Antibody changes at the surface of Veg protein

The target is Veg protein from the Terrabacteria group: MNISDIRDEIKSLVNKEIMLKVSGSRAKTTMMKGIVNEVYSNIFTVLVDGVNKSFTYADVAIGDVCIYHM

The starting antibody Fv is: VH: QVQLVQSGAEVKKPGASVKVSCKASGYTFDDFAINWVRQAPGQGLEWMGLIIVIVGVTNYAQKLQGRVTMTTDTSTSTAYMELRSLRSDDTAVYYCARGLIFLGLDYWGQGTLVTVSS VL: DIQMTQSPSSLSASVGDRVTITCKASQNIHTLLGWYQQKPGKAPKRLIYSASRLASGVPSRFSGSGSGTEFTLTISNLQPEDFATYYCQQDLTLPFTFGQGTKLEIK

The two are predicted to dock like this:
Amino acid sequence: MNISDIRDEIKSLVNKEIMLKVSGSRAKTTMMKGIVNEVYSNIFTVLVDGVNKSFTYADVAIGDVCIYHM
Amino acid sequence: QVQLVQSGAEVKKPGASVKVSCKASGYTFDDFAINWVRQAPGQGLEWMGLIIVIVGVTNYAQKLQGRVTMTTDTSTSTAYMELRSLRSDDTAVYYCARGLIFLGLDYWGQGTLVTVSS
Amino acid sequence: DIQMTQSPSSLSASVGDRVTITCKASQNIHTLLGWYQQKPGKAPKRLIYSASRLASGVPSRFSGSGSGTEFTLTISNLQPEDFATYYCQQDLTLPFTFGQGTKLEIK
Repeated sequence: MNISDIRDEIKSLVNKEIMLKVSGSRAKTTMMKGIVNEVYSNIFTVLVDGVNKSFTYADVAIGDVCIYHM
Repeated sequence: QVQLVQSGAEVKKPGASVKVSCKASGYTFDDFAINWVRQAPGQGLEWMGLIIVIVGVTNYAQKLQGRVTMTTDTSTSTAYMELRSLRSDDTAVYYCARGLIFLGLDYWGQGTLVTVSS
Repeated sequence: DIQMTQSPSSLSASVGDRVTITCKASQNIHTLLGWYQQKPGKAPKRLIYSASRLASGVPSRFSGSGSGTEFTLTISNLQPEDFATYYCQQDLTLPFTFGQGTKLEIK
């Protein structure tokens, strides 16, 4: 999937709760749950425990951010 | 190559339980959810539930809530679906399928026939 | 829950024909719809995801379109191996739901 495809799909999830698996450096994995909030040209935000966190569509495309239905 | 290989066919009596296994290979098991879908003879597809492998979070179809348990063993890359208190209308082919948001159900196991008869 | 209604329930067509199968959702699912092919005795196979995206290894004679509540699967230049039952499935929200299926028979 390319960047524009992922952006379009994330737009469909605005206001829905999702779970994210975020792969960090040194194989560190962070799990978070939040509500898709805003969609911009290169990033989207997820409201996690009252804090907007930003993610790139590129990280979704390469699998560093995995998204699951809740 | 992504592959999901399921356990063999089962014949059960009403009131019994069945546990179907689904062994995954060719991908990072923790990255995906495993869905379970069943198909009664001559009928369509019915979603039963899913498990998000890395955290063990499940979501079950409401009609099956209380009778179904989905689990995983990450050391063997294997998912399990257990259905209890079997009835004749649980006779079906049971499929596991890999899923992730936006991708749908991209790879499926070969199916496991479970026959429930007195 | 989101109900998915397919039409027709069955159809017959000849090799080389162009056929269209329709799927209707009971509420807006945006583009979060997949199409699956199932041959007798086999597991379903994903053809289309996100309404219009062709799965890897699927022939280009298969195409999907639609958004919102109405979706179509089109098979151009129908081949003998396309004899199967076709299912749509919404993946916007749990529980995931399938259409009732469309059986395609080739004359």

Residues are numbered sequentially along each chain. On the target, the site spans a helix carrying Asp5, Glu9 and Leu13, strands carrying Met19, Lys21, Met31 and Cys66 to Tyr68, and loop residues Met1, His69 and Met70. All structures and outcomes here are computed, and none has been tested experimentally. Each candidate is built on and compared with the incumbent, the best design so far.

1. What does heavy-chain Leu100→Ile/Phe102→Tyr do in CDR-H3? It brings a large predicted loss, and the starting design stays. Leu100 rests on target Tyr68, and Phe102 on target Met1, Glu9, Ile10 and Leu13. A hydroxyl may suit that mostly oily patch poorly, but the candidate has no reliable pose to show it.

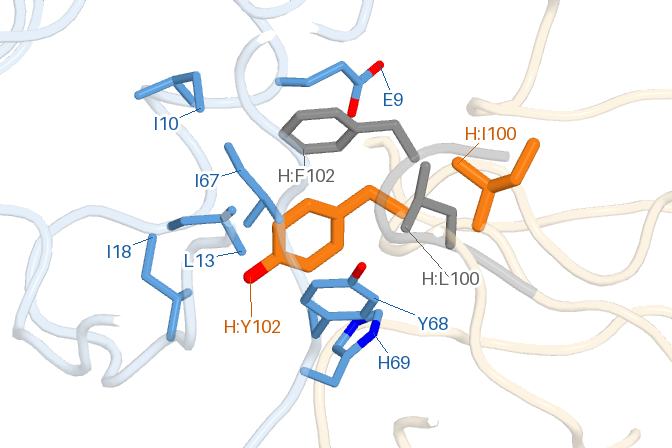
Heavy-chain Leu100→Ile/Phe102→Tyr is laid onto the incumbent's pose near target Leu13 and Tyr68, with old side chains gray, new ones orange and target residues blue. In every panel, a dashed line is a polar contact in that particular model; the text goes by what most predictions agree on, which may be fewer bonds.

2. How does heavy-chain Ile54→Val/Ile101→Phe fare? It is predicted to bind more tightly and becomes the incumbent. In CDR-H2, Val54 still touches target Lys21 and Met31. Phe101 keeps isoleucine's contacts with target Leu13, Ile67 and His69, including the backbone-to-backbone hydrogen bond with Ile67, and adds Ile18 and Tyr68. Heavy-chain Asp30 gains backbone hydrogen bonds to target Lys21 and Tyr68. The ring plausibly fills hydrophobic space better, though neither change is tested alone.

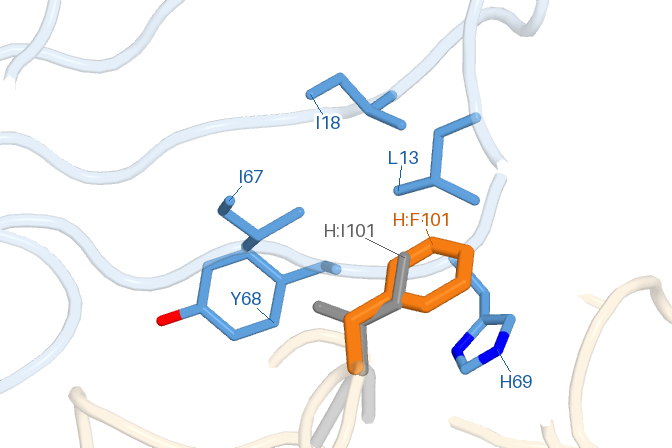
Heavy-chain Ile101→Phe is shown with target Leu13, Ile18, Ile67, Tyr68 and His69.

3. Suppose heavy-chain Val54→Ile comes with light-chain Arg53→Asn? Predicted affinity decreases sharply, so the incumbent holds. Ile54 touches the same target residues as valine, but in CDR-L2 the short, neutral Asn53 gives up arginine's salt bridge with target Asp5. Heavy-chain Asp30 also loses its backbone hydrogen bonds. The missing charge pair is a likely contributor.

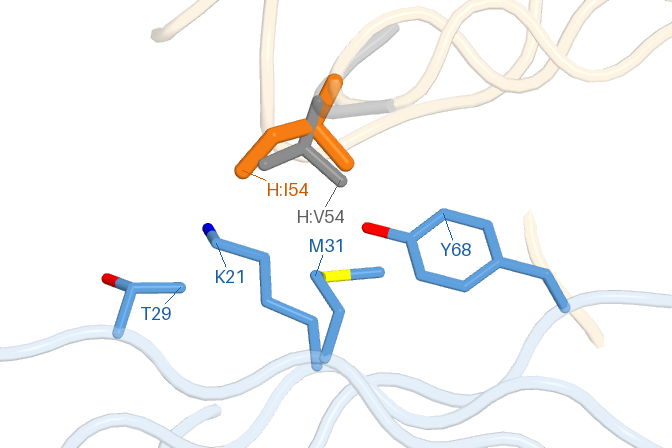
Heavy-chain Val54→Ile is shown with target Lys21, Thr29, Met31 and Tyr68.

4. What about light-chain Ser50→His/Phe96→Tyr? The pair is far inferior by the score and is dropped. His50 keeps serine's hydrogen bond to target Glu9 and adds packing on Asp5 and Glu9, while Tyr96 in CDR-L3 stays against target His69. However, light-chain Thr31 loses its bond to Glu9, and heavy-chain Phe101 and Phe102 lose target Tyr68 and Leu13, respectively. Added bulk may unseat the neighbors.

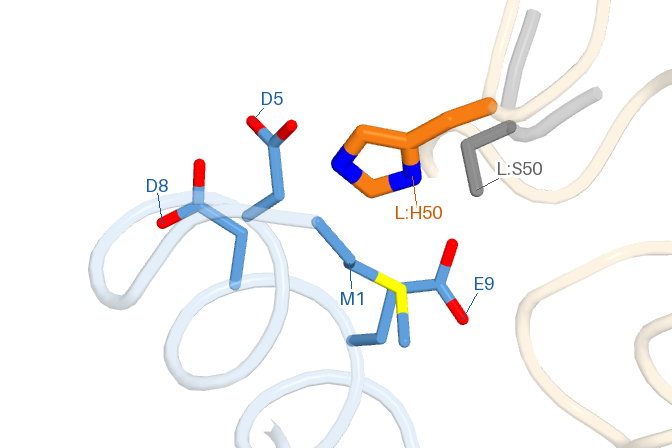
Light-chain Ser50→His is shown with target Met1, Asp5, Asp8 and Glu9.

5. Where does heavy-chain Asp30→Glu/Val55→Tyr lead? It leads to a large predicted loss and is set aside. Tyr55 covers target Met19 as well as Met31, but the longer Glu30 in CDR-H1 lacks aspartate's backbone hydrogen bonds and only grazes target Tyr68. Heavy-chain Phe101 and Phe102 again lose Tyr68 and Leu13, suggesting that extra coverage here comes at the center's expense.

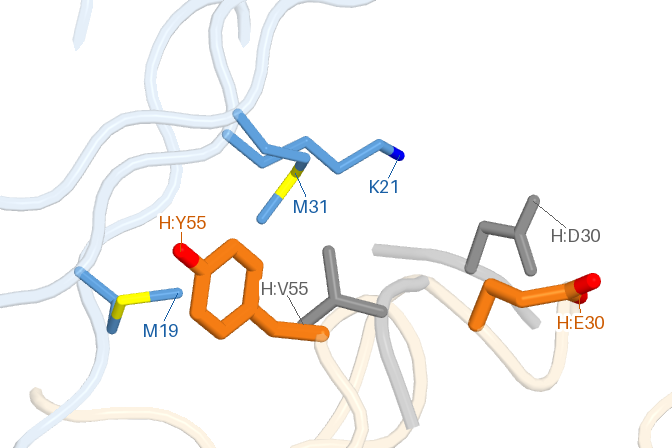
Heavy-chain Asp30→Glu/Val55→Tyr is shown with target Met19, Lys21 and Met31.

6. What follows from light-chain Thr31→Arg/Leu32→Arg in CDR-L1? The candidate is predicted to bind more weakly and is not kept. Arg32 forms a salt bridge with target Glu9, which leucine only brushes, but Arg31 forfeits threonine's hydrogen bond to it. The same contacts of heavy-chain Phe101 and Phe102 disappear. The new charge pair apparently cannot repay those losses.

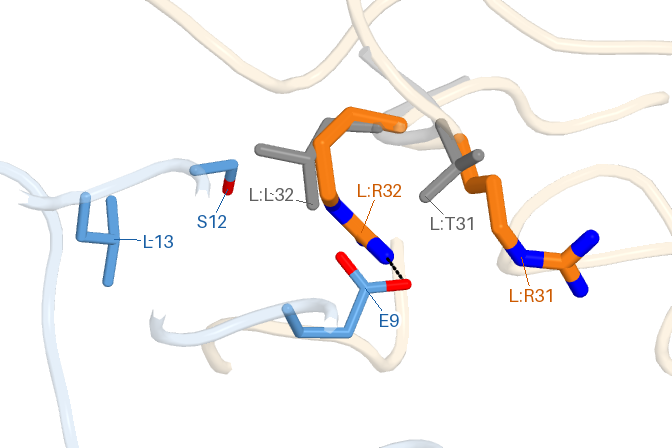
Light-chain Thr31→Arg/Leu32→Arg is shown with target Glu9, Ser12 and Leu13.

7. And heavy-chain Val54→Glu/Val57→Ala? Predicted affinity increases, making this the incumbent. Glu54 preserves packing on target Lys21 and Met31 and adds a salt bridge with Lys21. Ala57 gives up only a marginal touch on target Met19, and heavy-chain Asp30 loses its bond to target Tyr68. Opposite charges offer the likeliest explanation, although alanine's share is unknown.

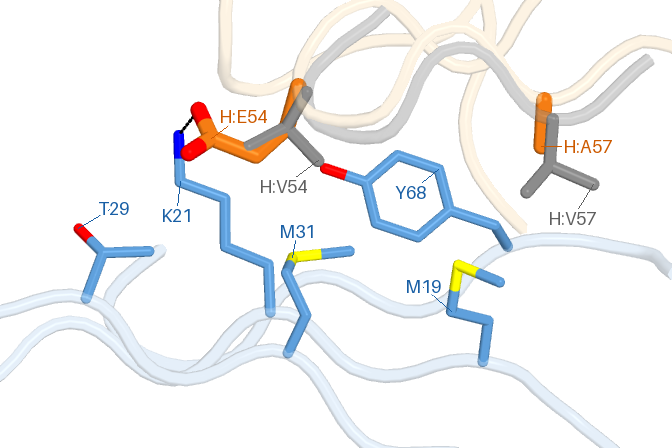
Heavy-chain Val54→Glu/Val57→Ala is shown with target Met19, Lys21, Thr29, Met31 and Tyr68.

8. How does heavy-chain Glu54→Leu do alongside light-chain Asp91→Thr? The pair is expected to hurt badly and is discarded. Leucine cannot form glutamate's salt bridge with target Lys21, and Asp91 in CDR-L3 makes a backbone hydrogen bond to target His69 in the incumbent. With no dependable pose, neither change can be singled out.

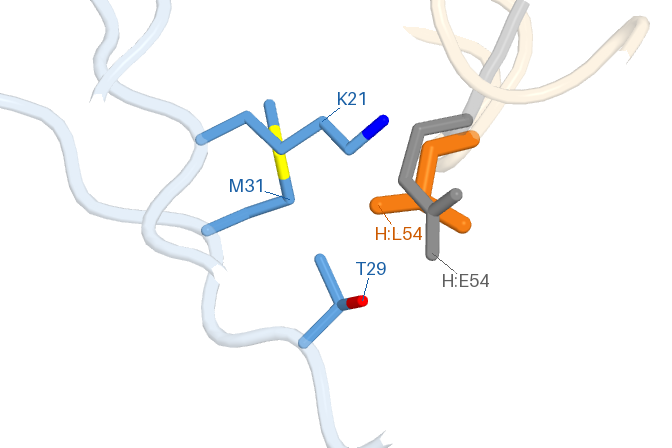
Heavy-chain Glu54→Leu is shown with target Lys21, Thr29 and Met31.

9. What happens with heavy-chain Phe102→Gly and light-chain Leu32→Tyr? Predicted affinity falls steeply, and the incumbent stays. Glycine removes a ring that meets target Met1, Glu9, Ile10, Leu13 and Ile67, while tyrosine replaces a leucine that merely skims the target helix. No convincing pose emerges, perhaps because the hydrophobic patch is left uncovered.

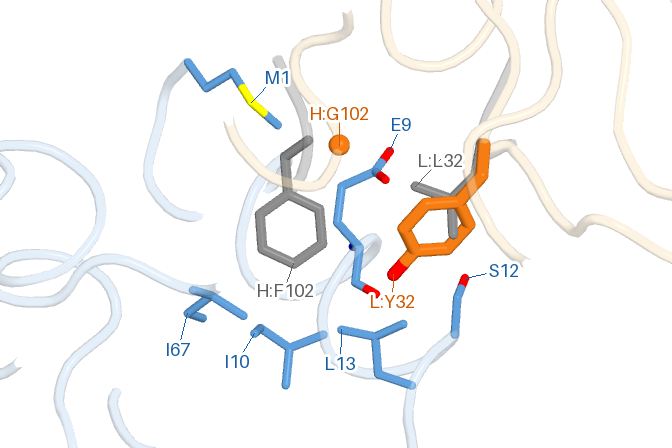
Heavy-chain Phe102→Gly and light-chain Leu32→Tyr are laid onto the incumbent's pose near target Glu9, Ile10 and Leu13.

10. What comes of heavy-chain Ile52→Pro with light-chain Ser50→Ala? This candidate is far inferior by the score and goes no further. Ile52 lies against target Met19 and Tyr68, and proline could distort its loop. Alanine lacks the hydroxyl serine offers target Glu9. Both explanations remain guesses, since the pose is uncertain.

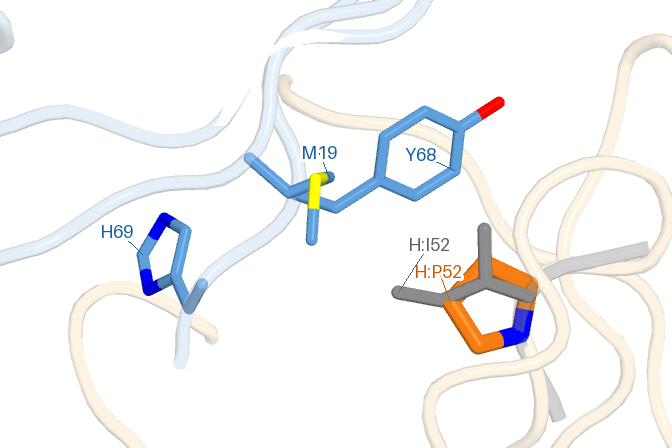
Heavy-chain Ile52→Pro is shown with target Met19, Tyr68 and His69.

11. What if heavy-chain Phe102→Ser joins light-chain Leu32→Val? Binding is predicted to be much weaker, leaving the incumbent in place. Small, polar serine seems a poor replacement for a ring against target Ile10 and Leu13, and valine shortens an already marginal side chain. The candidate again lacks a trustworthy pose.

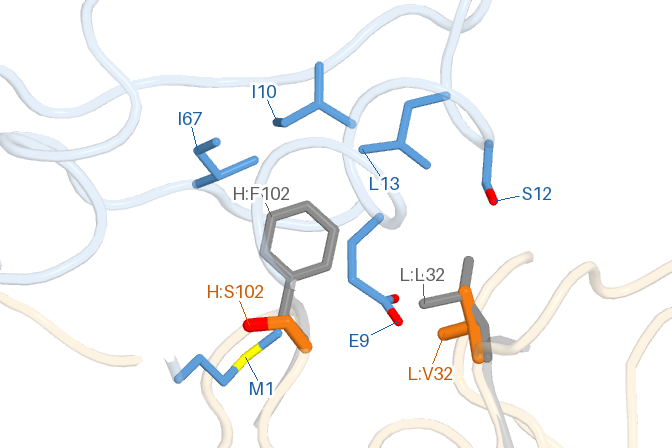
Heavy-chain Phe102→Ser and light-chain Leu32→Val are laid onto the incumbent's pose near target Glu9, Ile10 and Leu13.

12. How about light-chain Arg53→Ser/Leu94→Met? A large predicted loss rules it out. Serine cannot supply the salt bridge to target Asp5, and flexible methionine replaces a leucine resting on target His69 and Met70. The pose is unresolved, but the outcome echoes the earlier removal of Arg53.

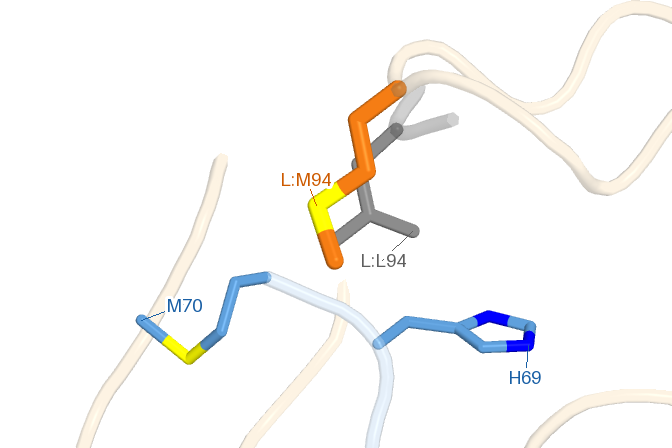
Light-chain Leu94→Met is shown with target His69 and Met70.

13. What is the effect of heavy-chain Leu100→Tyr with light-chain Ser50→Gly? Predicted affinity decreases greatly, and neither change is kept. Tyr100 holds leucine's contact with target Cys66 but loses Tyr68, and Gly50 has no bond to target Glu9. Heavy-chain Phe101 picks up target Glu9 and Ile10 while losing Tyr68 and its backbone bond with Ile67, which suggests that CDR-H3 slips off the strand.

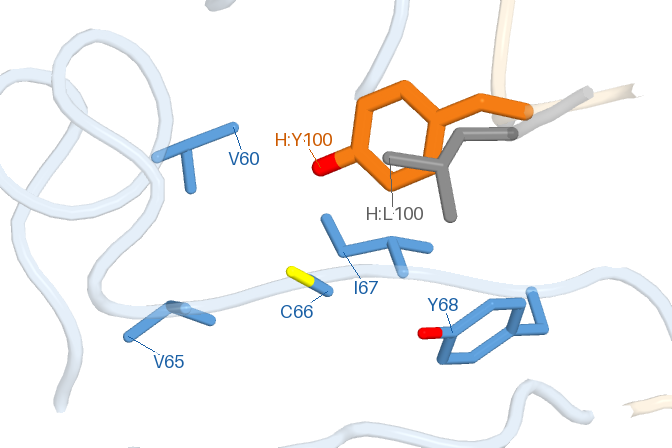
Heavy-chain Leu100→Tyr is shown with target Val60 and Val65 to Tyr68.

14. Where does heavy-chain Phe32→Tyr with light-chain Asp91→Val land? It is expected to hurt severely, so the incumbent remains. Phe32 in CDR-H1 hardly reaches target Tyr68, whereas Asp91 has its backbone bond to target His69. Aspartate may help shape its loop, but without a credible pose the contacts cannot explain the result.

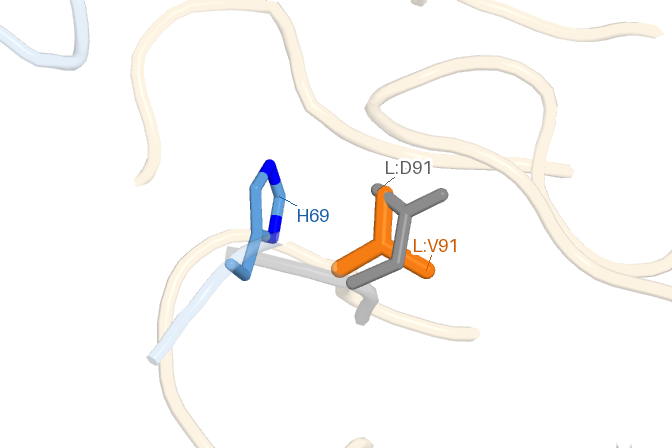
Light-chain Asp91→Val is shown with target His69.

15. What does heavy-chain Phe32→Met/Glu54→Thr bring? It is predicted to bind far more weakly and is not adopted. Met32, like phenylalanine, scarcely meets target Tyr68. Thr54 keeps target Met31 but loses both packing and the salt bridge with Lys21, and heavy-chain Asp31 loses target Cys66. Letting go of Lys21 probably matters, though Phe32 may also support its own loop.

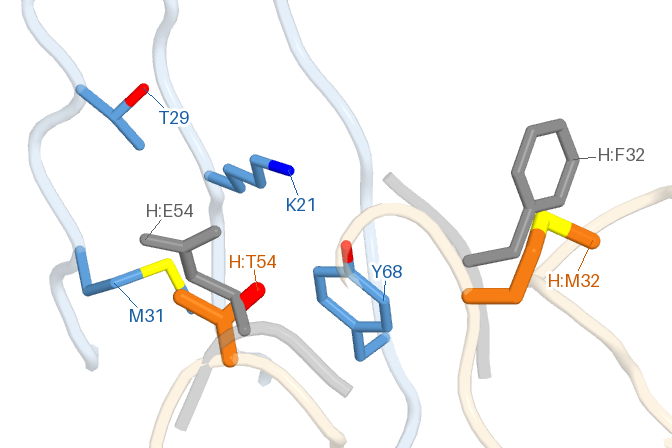
Heavy-chain Phe32→Met/Glu54→Thr is shown with target Lys21, Thr29, Met31 and Tyr68.

The best design overall is candidate 7, which differs from the start by heavy-chain Ile54→Glu/Val57→Ala/Ile101→Phe. It is far superior to the start by the score, and its modelled interface is moderately confident.

Its sequence is: VH: QVQLVQSGAEVKKPGASVKVSCKASGYTFDDFAINWVRQAPGQGLEWMGLIIVEVGATNYAQKLQGRVTMTTDTSTSTAYMELRSLRSDDTAVYYCARGLFFLGLDYWGQGTLVTVSS VL: DIQMTQSPSSLSASVGDRVTITCKASQNIHTLLGWYQQKPGKAPKRLIYSASRLASGVPSRFSGSGSGTEFTLTISNLQPEDFATYYCQQDLTLPFTFGQGTKLEIK

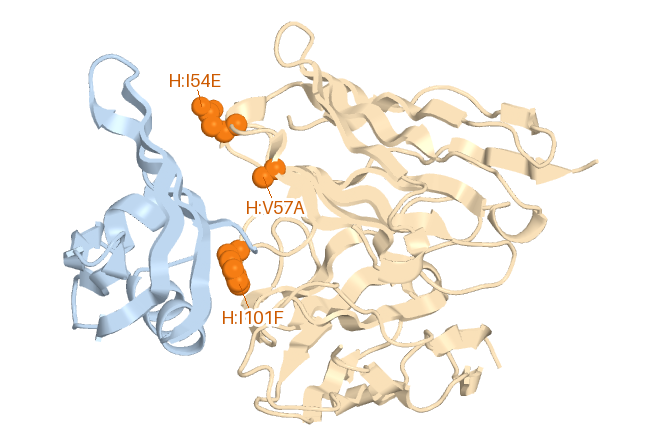
The final complex has the target in pale blue, the antibody in pale orange and the side chains that differ from the start as orange spheres.

What, then, does this target want? Changes always come in pairs, so each position's role is an inference. At the center, the predictions favor heavy-chain Phe101 and Phe102 over target Ile10, Leu13 and Ile67, with Phe101 backbone-bonded to Ile67. Aliphatic heavy-chain Ile52, Val55 and Leu100 cover target Met19, Met31 and Tyr68.

Around that core, they favor matched polar groups: heavy-chain Asp31 and Glu54 for target Lys21, light-chain Arg53 for target Asp5, and the small hydroxyl side chains of light-chain Thr31 and Ser50 for target Glu9. Heavy-chain Asp30 and light-chain Asp91 are worth retaining with their backbone bonds. The predictions argue against shrinking heavy-chain Phe102 or making it polar, removing those charge pairs, and adding bulk that gains an edge contact while disturbing CDR-H3.